Interviewer: What surface does this nanobody cover on its target, a bacterial acyl-CoA thioester hydrolase?

Designer: A largely helical patch of nonpolar and aromatic side chains, bordered by charged ones. All structures and outcomes here are model predictions, plausible but not measured.

Interviewer: The target sequence is: MGEYRAKVRPEWIDYNGHLSEPYYVLVFGDATTALMDRTGIDPEYRQRNDASLYTVEAHVRYLHEVGPDAELVVSTAVLDVGIKKLRLCHEMRAGGELVATEELLCLHVTAGRTSAFPGEIARRLGRHLAPLPDYAGRAIA

The starting nanobody, numbered sequentially along its chain, is: QVQLQESGGGLVQAGGSLRLSCAASGSNLRNALMGWYRQAPGKQREFVAISVLFFANYAGSVKGRFTISRDNAKNTVYLQMNSLEPEDTAVYYCNVYSVGEDYWGQGTQVTVSA

Here is the predicted structure of the unmutated complex.
């Protein structure tokens, strides 16, 4: 299962005693890197091919406040694997409660140009496919 | 893995200024949190400043006197330290946090004389 775990640090807490917005995004970004590492878009692949995943669109929902000392668990699902596009959804939980989500559209880039995923990487990404959640594709209303 | 190079420490009189630099190289830096911690003799290492995305956060004891900045093209973080006091004397450590892991520099000594 594609999970990433992070412990909230005291420096991440604002004056109101809650996790500040940029650290949700930090933890989500690290969850994306963890997925990349598990699916073959790891540091060696990235260095050898001058490769990256570029996030081209993100939609974050902040559902509940998070207190100090919380352990965050991020589940990552692949919603669609295109030839060179990847649609992801991260769900962040604290104490079992869903506290935030991030839906992403990413492009695979090598040597400064968009490019197809290698077959083995596409297959490994496909192992993480999951149905679209009910909130997928929503815009700010 | 992440390699860190720190510079800029030294001896300065109270009221003076110093600028610390830390250059990071390695993997998994695209989303890294970069910052500064310090440790005075006989005390625990304490948070000084961090830079994440478009934000900076500071320990209360240095707010208004210290400024963190980041050059993402060079993966380098800076700490501008103004109005230095003897209580700022410590070894200053560069920190990189990425994908759940902390990476630390060897530290640079800052000494503020009265």
């Amino acid at each position: 299962m594609g999970e990433y775990r992070a412990k909230v640090r005291p420096e991440w807490i604002d004056y109101n005693g809650h996790l500040s917005e940029p650290y949700y995004v930090l933890v989500f970004g690290d969850a994306t890197t963890a997925l990349m590492d598990r699916t073959g878009i790891d540091p060696e692949y990235r260095q050898r091919n001058d490769a990256s995943l570029y996030t081209v669109e993100a939609h974050v929902r902040y559902l509940h406040e998070v207190g100090p000392d919380a352990e965050l668990v991020v589940s990552t699902a692949v919603l669609d694997v295109g030839i060179k596009k990847l649609r992801l959804c991260h769900e962040m939980r604290a104490g079992g409660e869903l506290v935030a989500t991030e839906e992403l559209l990413c492009l695979h880039v090598t040597a400064g140009r968009t490019s197809a995923f290698p077959g083995e990487i596409a297959r490994r990404l496909g192992r993480h496919l999951a149905p679209l959640p009910d909130y997928a594709g929503r815009a700010i209303a | 893995q992440v390699q860190l190079q720190e510079s800029g420490g030294g001896l300065v009189q109270a009221g003076g200024s110093l600028r610390l630099s830390c250059a990071a190289s390695g993997s998994n830096l695209r989303n890294a949190l970069m910052g500064w911690y310090r440790q005075a003799p006989g005390k625990q290492r304490e948070f000084v400043a961090i830079s994440v995305l478009f934000f900076a956060n500071y320990a209360g004891s240095v707010k208004g006197r210290f400024t963190i900045s980041r050059d993402n093209a060079k993966n380098t973080v800076y700490l501008q330290m103004n109005s230095l006091e003897p209580e700022d004397t410590a070894v200053y450590y560069c920190n990189v946090y990425s994908v759940g892991e902390d990476y630390w520099g060897q530290g640079t000594q800052v000494t503020v004389s009265a």

Is Leu53→Phe, in CDR2, an improvement for binding?

Designer: Yes, a predicted improvement, and it becomes the template, the best design so far. Leucine rests against the target's Pro22 and Val25. Phenylalanine keeps both and reaches Leu26, so the larger ring probably covers more of this nonpolar helical surface.

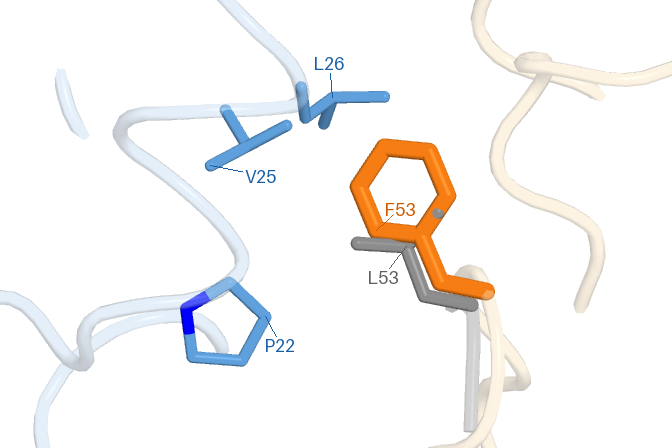
Leu53→Phe beside the target's Pro22, Val25 and Leu26, with the old side chain gray, the new one orange and target residues blue. Dashes in these pictures mark polar contacts in a single prediction; a bond that most other predictions lack is treated as absent in the text.

Interviewer: Suppose someone swaps in Arg30→Ser, in CDR1. Is that an upgrade?

Designer: No, more of a wash in the prediction, so the template stays. Arginine only grazes the target's Tyr54 and serine makes no lasting contact, so there seems little to lose.

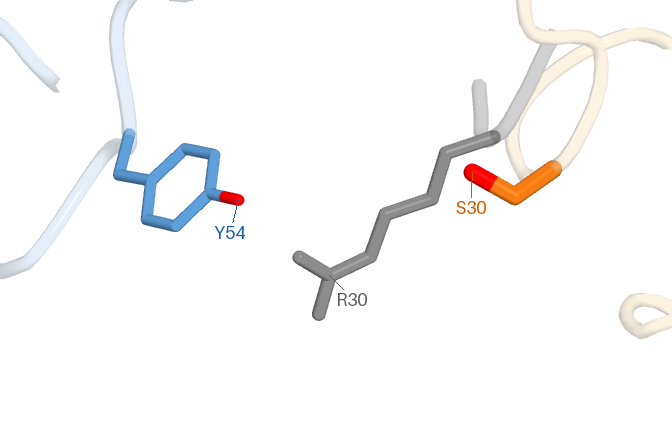
Arg30→Ser near the target's Tyr54.

Interviewer: Is Arg30→Ser + Ile50→Pro + Val52→Ser likely to harm binding?

Designer: Yes, it is predicted to be very harmful, with no reliable docking arrangement. In the template's CDR2, Ile50 lies against the target's Glu11 and Tyr23, and Val52 against Tyr23 and Leu26. Proline could distort the backbone, and serine gives up nonpolar surface. Since Arg30→Ser alone is neutral, suspicion falls on this pair, though neither is isolated.

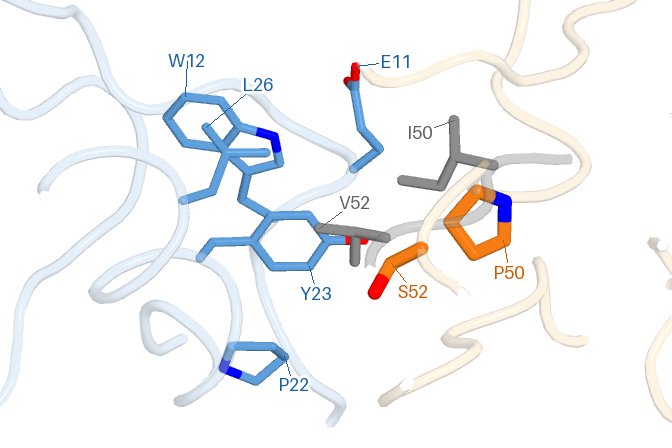
Ile50→Pro + Val52→Ser with the target's Glu11, Trp12, Pro22, Tyr23 and Leu26.

Interviewer: Does Tyr97→Leu, in CDR3, improve on the template?

Designer: No, it's predicted to be a big step backward. Tyrosine nestles against the target's Arg9, Trp12 and Leu26, while the leucine variant finds no convincing placement. A flat ring can lie against arginine and tryptophan in a way leucine probably cannot copy.

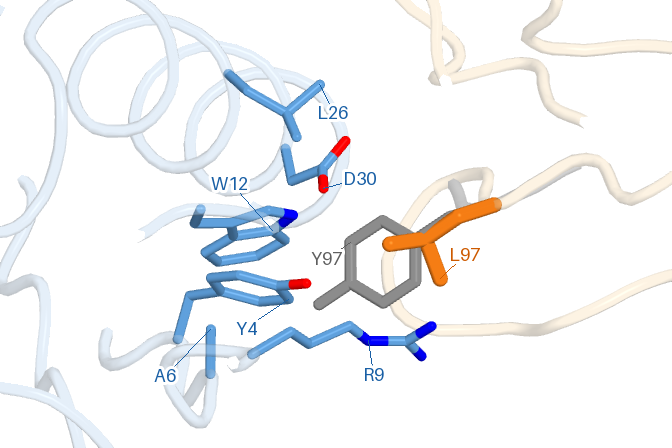
Tyr97→Leu among target residues including Arg9, Trp12 and Leu26.

Interviewer: Would Leu33→Gly, in CDR1, be an upgrade?

Designer: No, it's modelled as about even, and the template keeps leucine. That side chain sits on the target's Trp12 and Leu26, whereas glycine just brushes Leu26. The binder's Tyr37 also stops packing against Glu11, and its Phe53 leaves Pro22. The contacts don't explain why these losses cost so little.

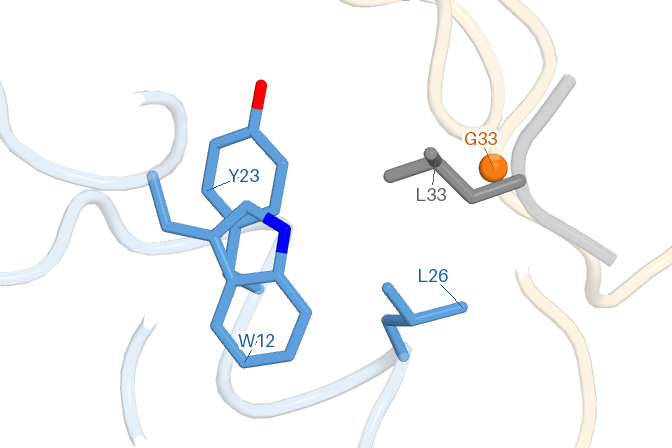
Leu33→Gly with the target's Trp12, Tyr23 and Leu26.

Interviewer: Is Phe53→Leu + Tyr97→Asp + Asp102→Gly likely to be harmful?

Designer: Yes, severely so in the model, which cannot place the binder with confidence. The variant removes the ring that reaches the target's Leu26 from CDR2, the ring against Arg9 and Trp12, and the salt bridge from the binder's Asp102 to Arg9. This variant alone can't apportion the blame.

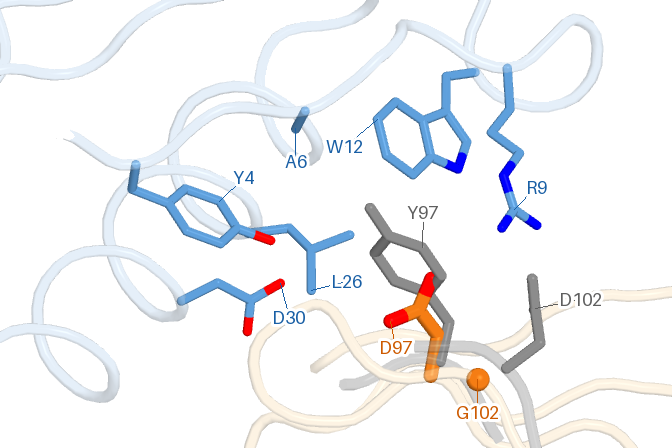
Tyr97→Asp + Asp102→Gly laid onto the template's pose, near the target's Arg9, Trp12 and Leu26.

Interviewer: Is Tyr97→Ile an improvement?

Designer: No, the prediction is far worse, with no dependable pose. Isoleucine is hydrophobic, but short and branched, and probably cannot span the target's Arg9, Trp12 and Leu26 as tyrosine does.

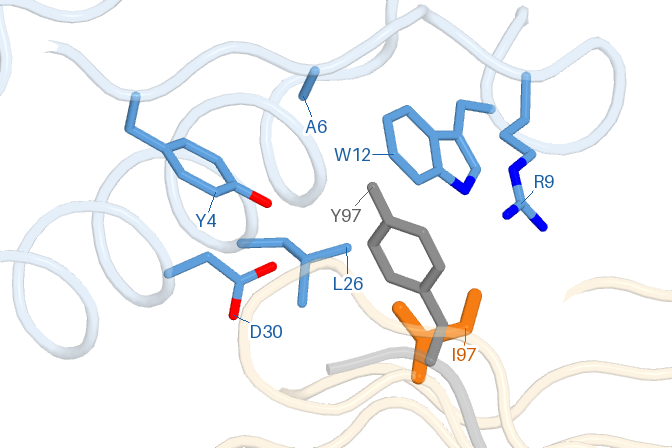
Tyr97→Ile laid onto the template's pose, near the target's Arg9, Trp12 and Leu26.

Interviewer: Suppose it is Tyr97→Glu instead. An upgrade?

Designer: No, a steep predicted downgrade, and the docking is again uncertain. Glutamate might in principle pair with the target's Arg9, but it replaces the ring with a charge beside Trp12 and Leu26, and near the acidic Asp30.

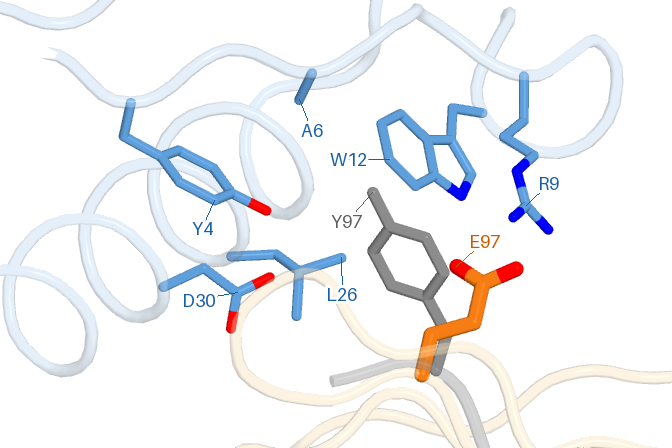
Tyr97→Glu laid onto the template's pose, near the target's Arg9, Trp12, Leu26 and Asp30.

Interviewer: Is Leu29→Phe + Asn31→Lys + Ser98→Trp likely to hurt?

Designer: No, it's predicted to be beneficial, and all three mutations enter the template. In CDR1, position 29 has no stable target contact before or after. Asn31 only skims the target's Leu26 in the outgoing template, and lysine skims Leu26 and Thr55. In CDR3, serine and tryptophan both touch the target's Asp30 lightly. Such faint contacts don't explain the gain, and no single mutation can be credited.

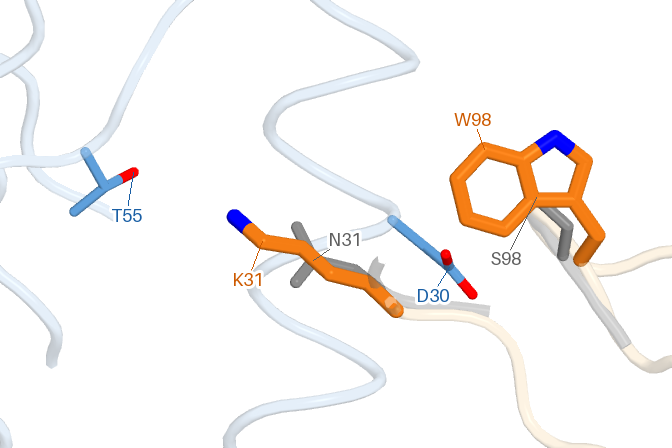
Asn31→Lys + Ser98→Trp near the target's Asp30 and Thr55.

Interviewer: Does Lys31→Arg improve on that?

Designer: No, it's a predicted step backward, so lysine stays. Arginine keeps the positive charge and the glancing contact with the target's Leu26, but loses the one with Thr55. Its broader tip may fit less well, though the contacts are thin evidence.

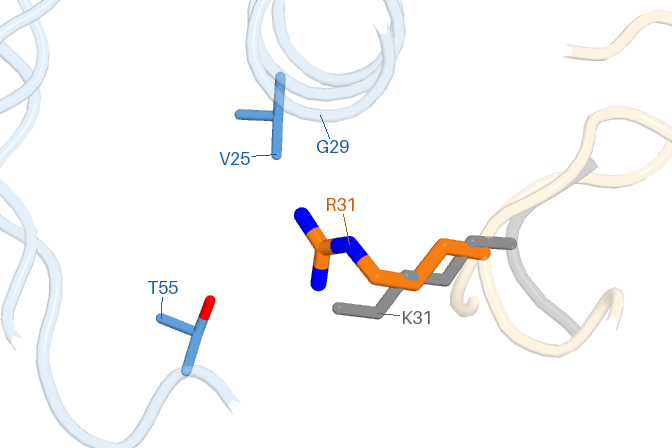
Lys31→Arg near the target's Val25, Gly29 and Thr55.

Interviewer: Would Leu33→Tyr + Phe55→Leu + Asn57→Gln be an upgrade?

Designer: No, a major downgrade in the model, with no trustworthy pose. Tyrosine may crowd the space Leu33 occupies by the target's Trp12 and Leu26. In CDR2, leucine replaces a ring resting on Pro22, and the longer glutamine may miss Asn57's hydrogen bond to the target's Glu11 backbone. Any of these could be responsible.

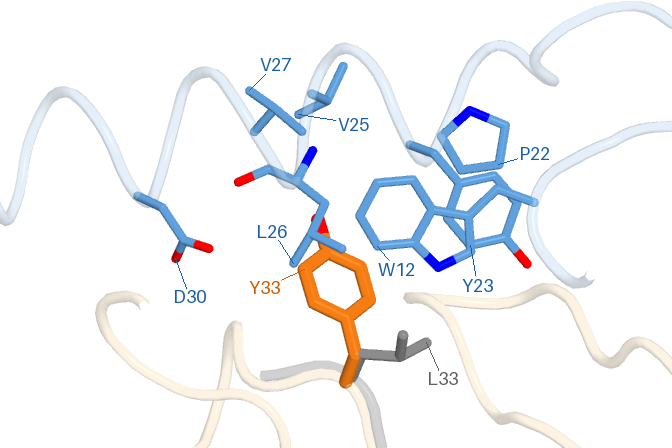
Leu33→Tyr laid onto the template's pose, among target residues including Trp12, Tyr23 and Leu26.

Interviewer: Is Phe53→Leu on its own likely to be harmful?

Designer: Yes, predicted binding is much poorer. Phenylalanine covers the target's Pro22, Val25 and Leu26, while leucine in this template hardly reaches Val25. That agrees with the first variant and suggests the ring's extra reach matters.

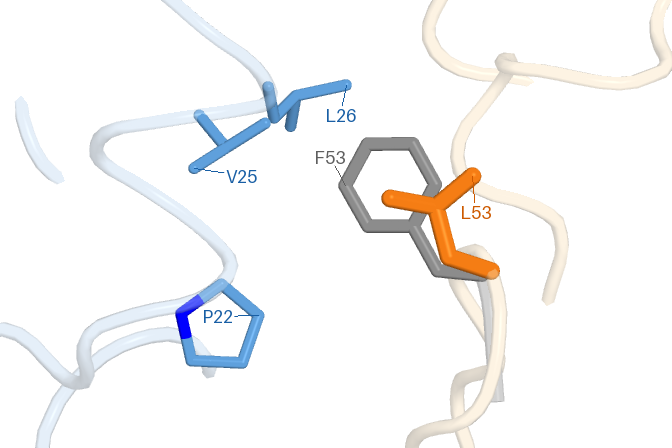
Phe53→Leu beside the target's Pro22, Val25 and Leu26.

Interviewer: Is Tyr97→Arg an improvement?

Designer: No, a large predicted step backward. Arginine still lies against the target's Trp12, hydrogen-bonds to Tyr4 and forms a salt bridge with Asp30, and the binder's Leu33 gains contact with Tyr23. But tyrosine's packing on Arg9 and Leu26 goes, a positive charge now sits near Arg9, and the binder's Gly100 loses its backbone hydrogen bond to Tyr4. The new polar contacts apparently cannot make up for that.

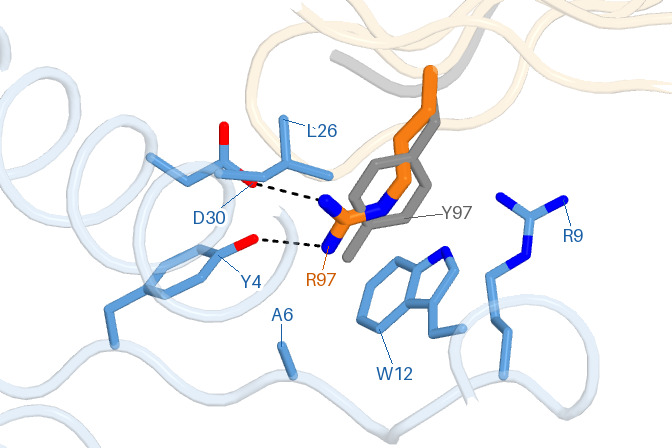
Tyr97→Arg with the target's Tyr4, Arg9, Trp12, Leu26 and Asp30.

Interviewer: Suppose someone swaps in Tyr97→Asp alone. An upgrade?

Designer: No, a heavy predicted downgrade, and the model settles on no clear pose. Aspartate is small and charged, a poor stand-in against the target's Trp12 and Leu26. Like the other replacements here, it lacks the aromatic ring, which is the likeliest common cause.

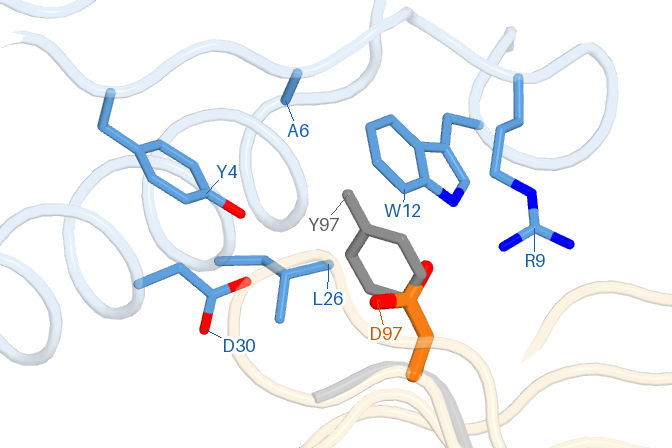
Tyr97→Asp laid onto the template's pose, near the target's Arg9, Trp12 and Leu26.

Interviewer: Is Phe54→Gly, in CDR2, likely to be harmful?

Designer: No, it's expected to be beneficial, and it joins the template. Neither residue holds a contact with the target, so the interface offers no direct explanation. Glycine might let the loop turn more easily between the binder's Phe53 and Phe55, but that is conjecture.

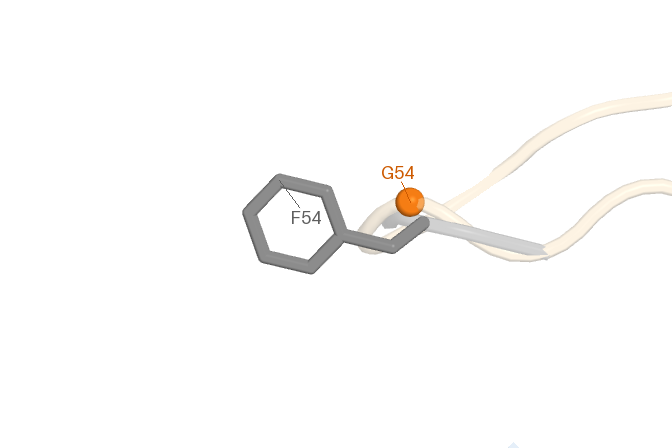
Phe54→Gly, with no target residue close enough to be drawn.

Interviewer: Which design is best overall?

Designer: That last variant, carrying Leu29→Phe + Asn31→Lys + Leu53→Phe + Phe54→Gly + Ser98→Trp. Its predicted binding is far better than the starting design's, and its interface is modelled with confidence.

Its sequence is: QVQLQESGGGLVQAGGSLRLSCAASGSNFRKALMGWYRQAPGKQREFVAISVFGFANYAGSVKGRFTISRDNAKNTVYLQMNSLEPEDTAVYYCNVYWVGEDYWGQGTQVTVSA

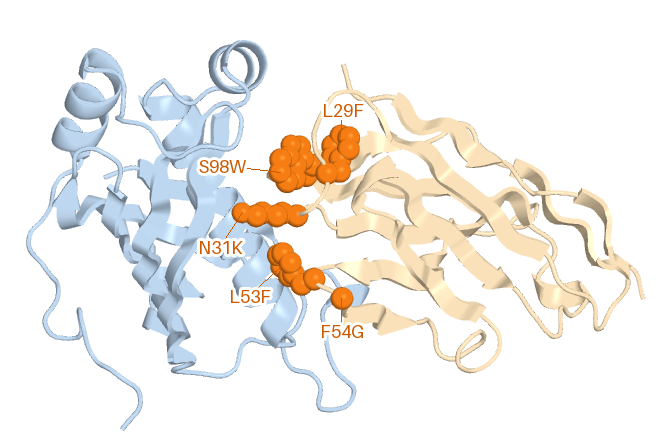
The whole final complex, target pale blue and binder pale orange, with side chains that differ from the start as orange spheres.

Interviewer: So what does this target want from a binder?

Designer: The predictions favor aromatic rings at two binder positions: Tyr97 against the target's Arg9, Trp12 and Leu26, and Phe53 against Val25 and Leu26. Around them, the binder's nonpolar Ile50 and Val52 cover Tyr23, and Phe55 covers Pro22. Leu33 meets Trp12 and Leu26, though glycine is tolerated there.

Polar contacts complete the modelled interface. The binder's Asp102 pairs with Arg9, its Tyr37 and Asn57 hydrogen-bond to Glu11, and the backbones of Val99 and Gly100 bond to Asp30 and Tyr4, respectively. These are not tested one by one. Away from the close contacts, the predictions favor glycine at 54, and Phe29, Lys31 and Trp98 as a set.

They argue against aliphatic or charged residues at 97, leucine at 53 and arginine at 31, and for caution with combined changes to the CDR2 residues that face the target.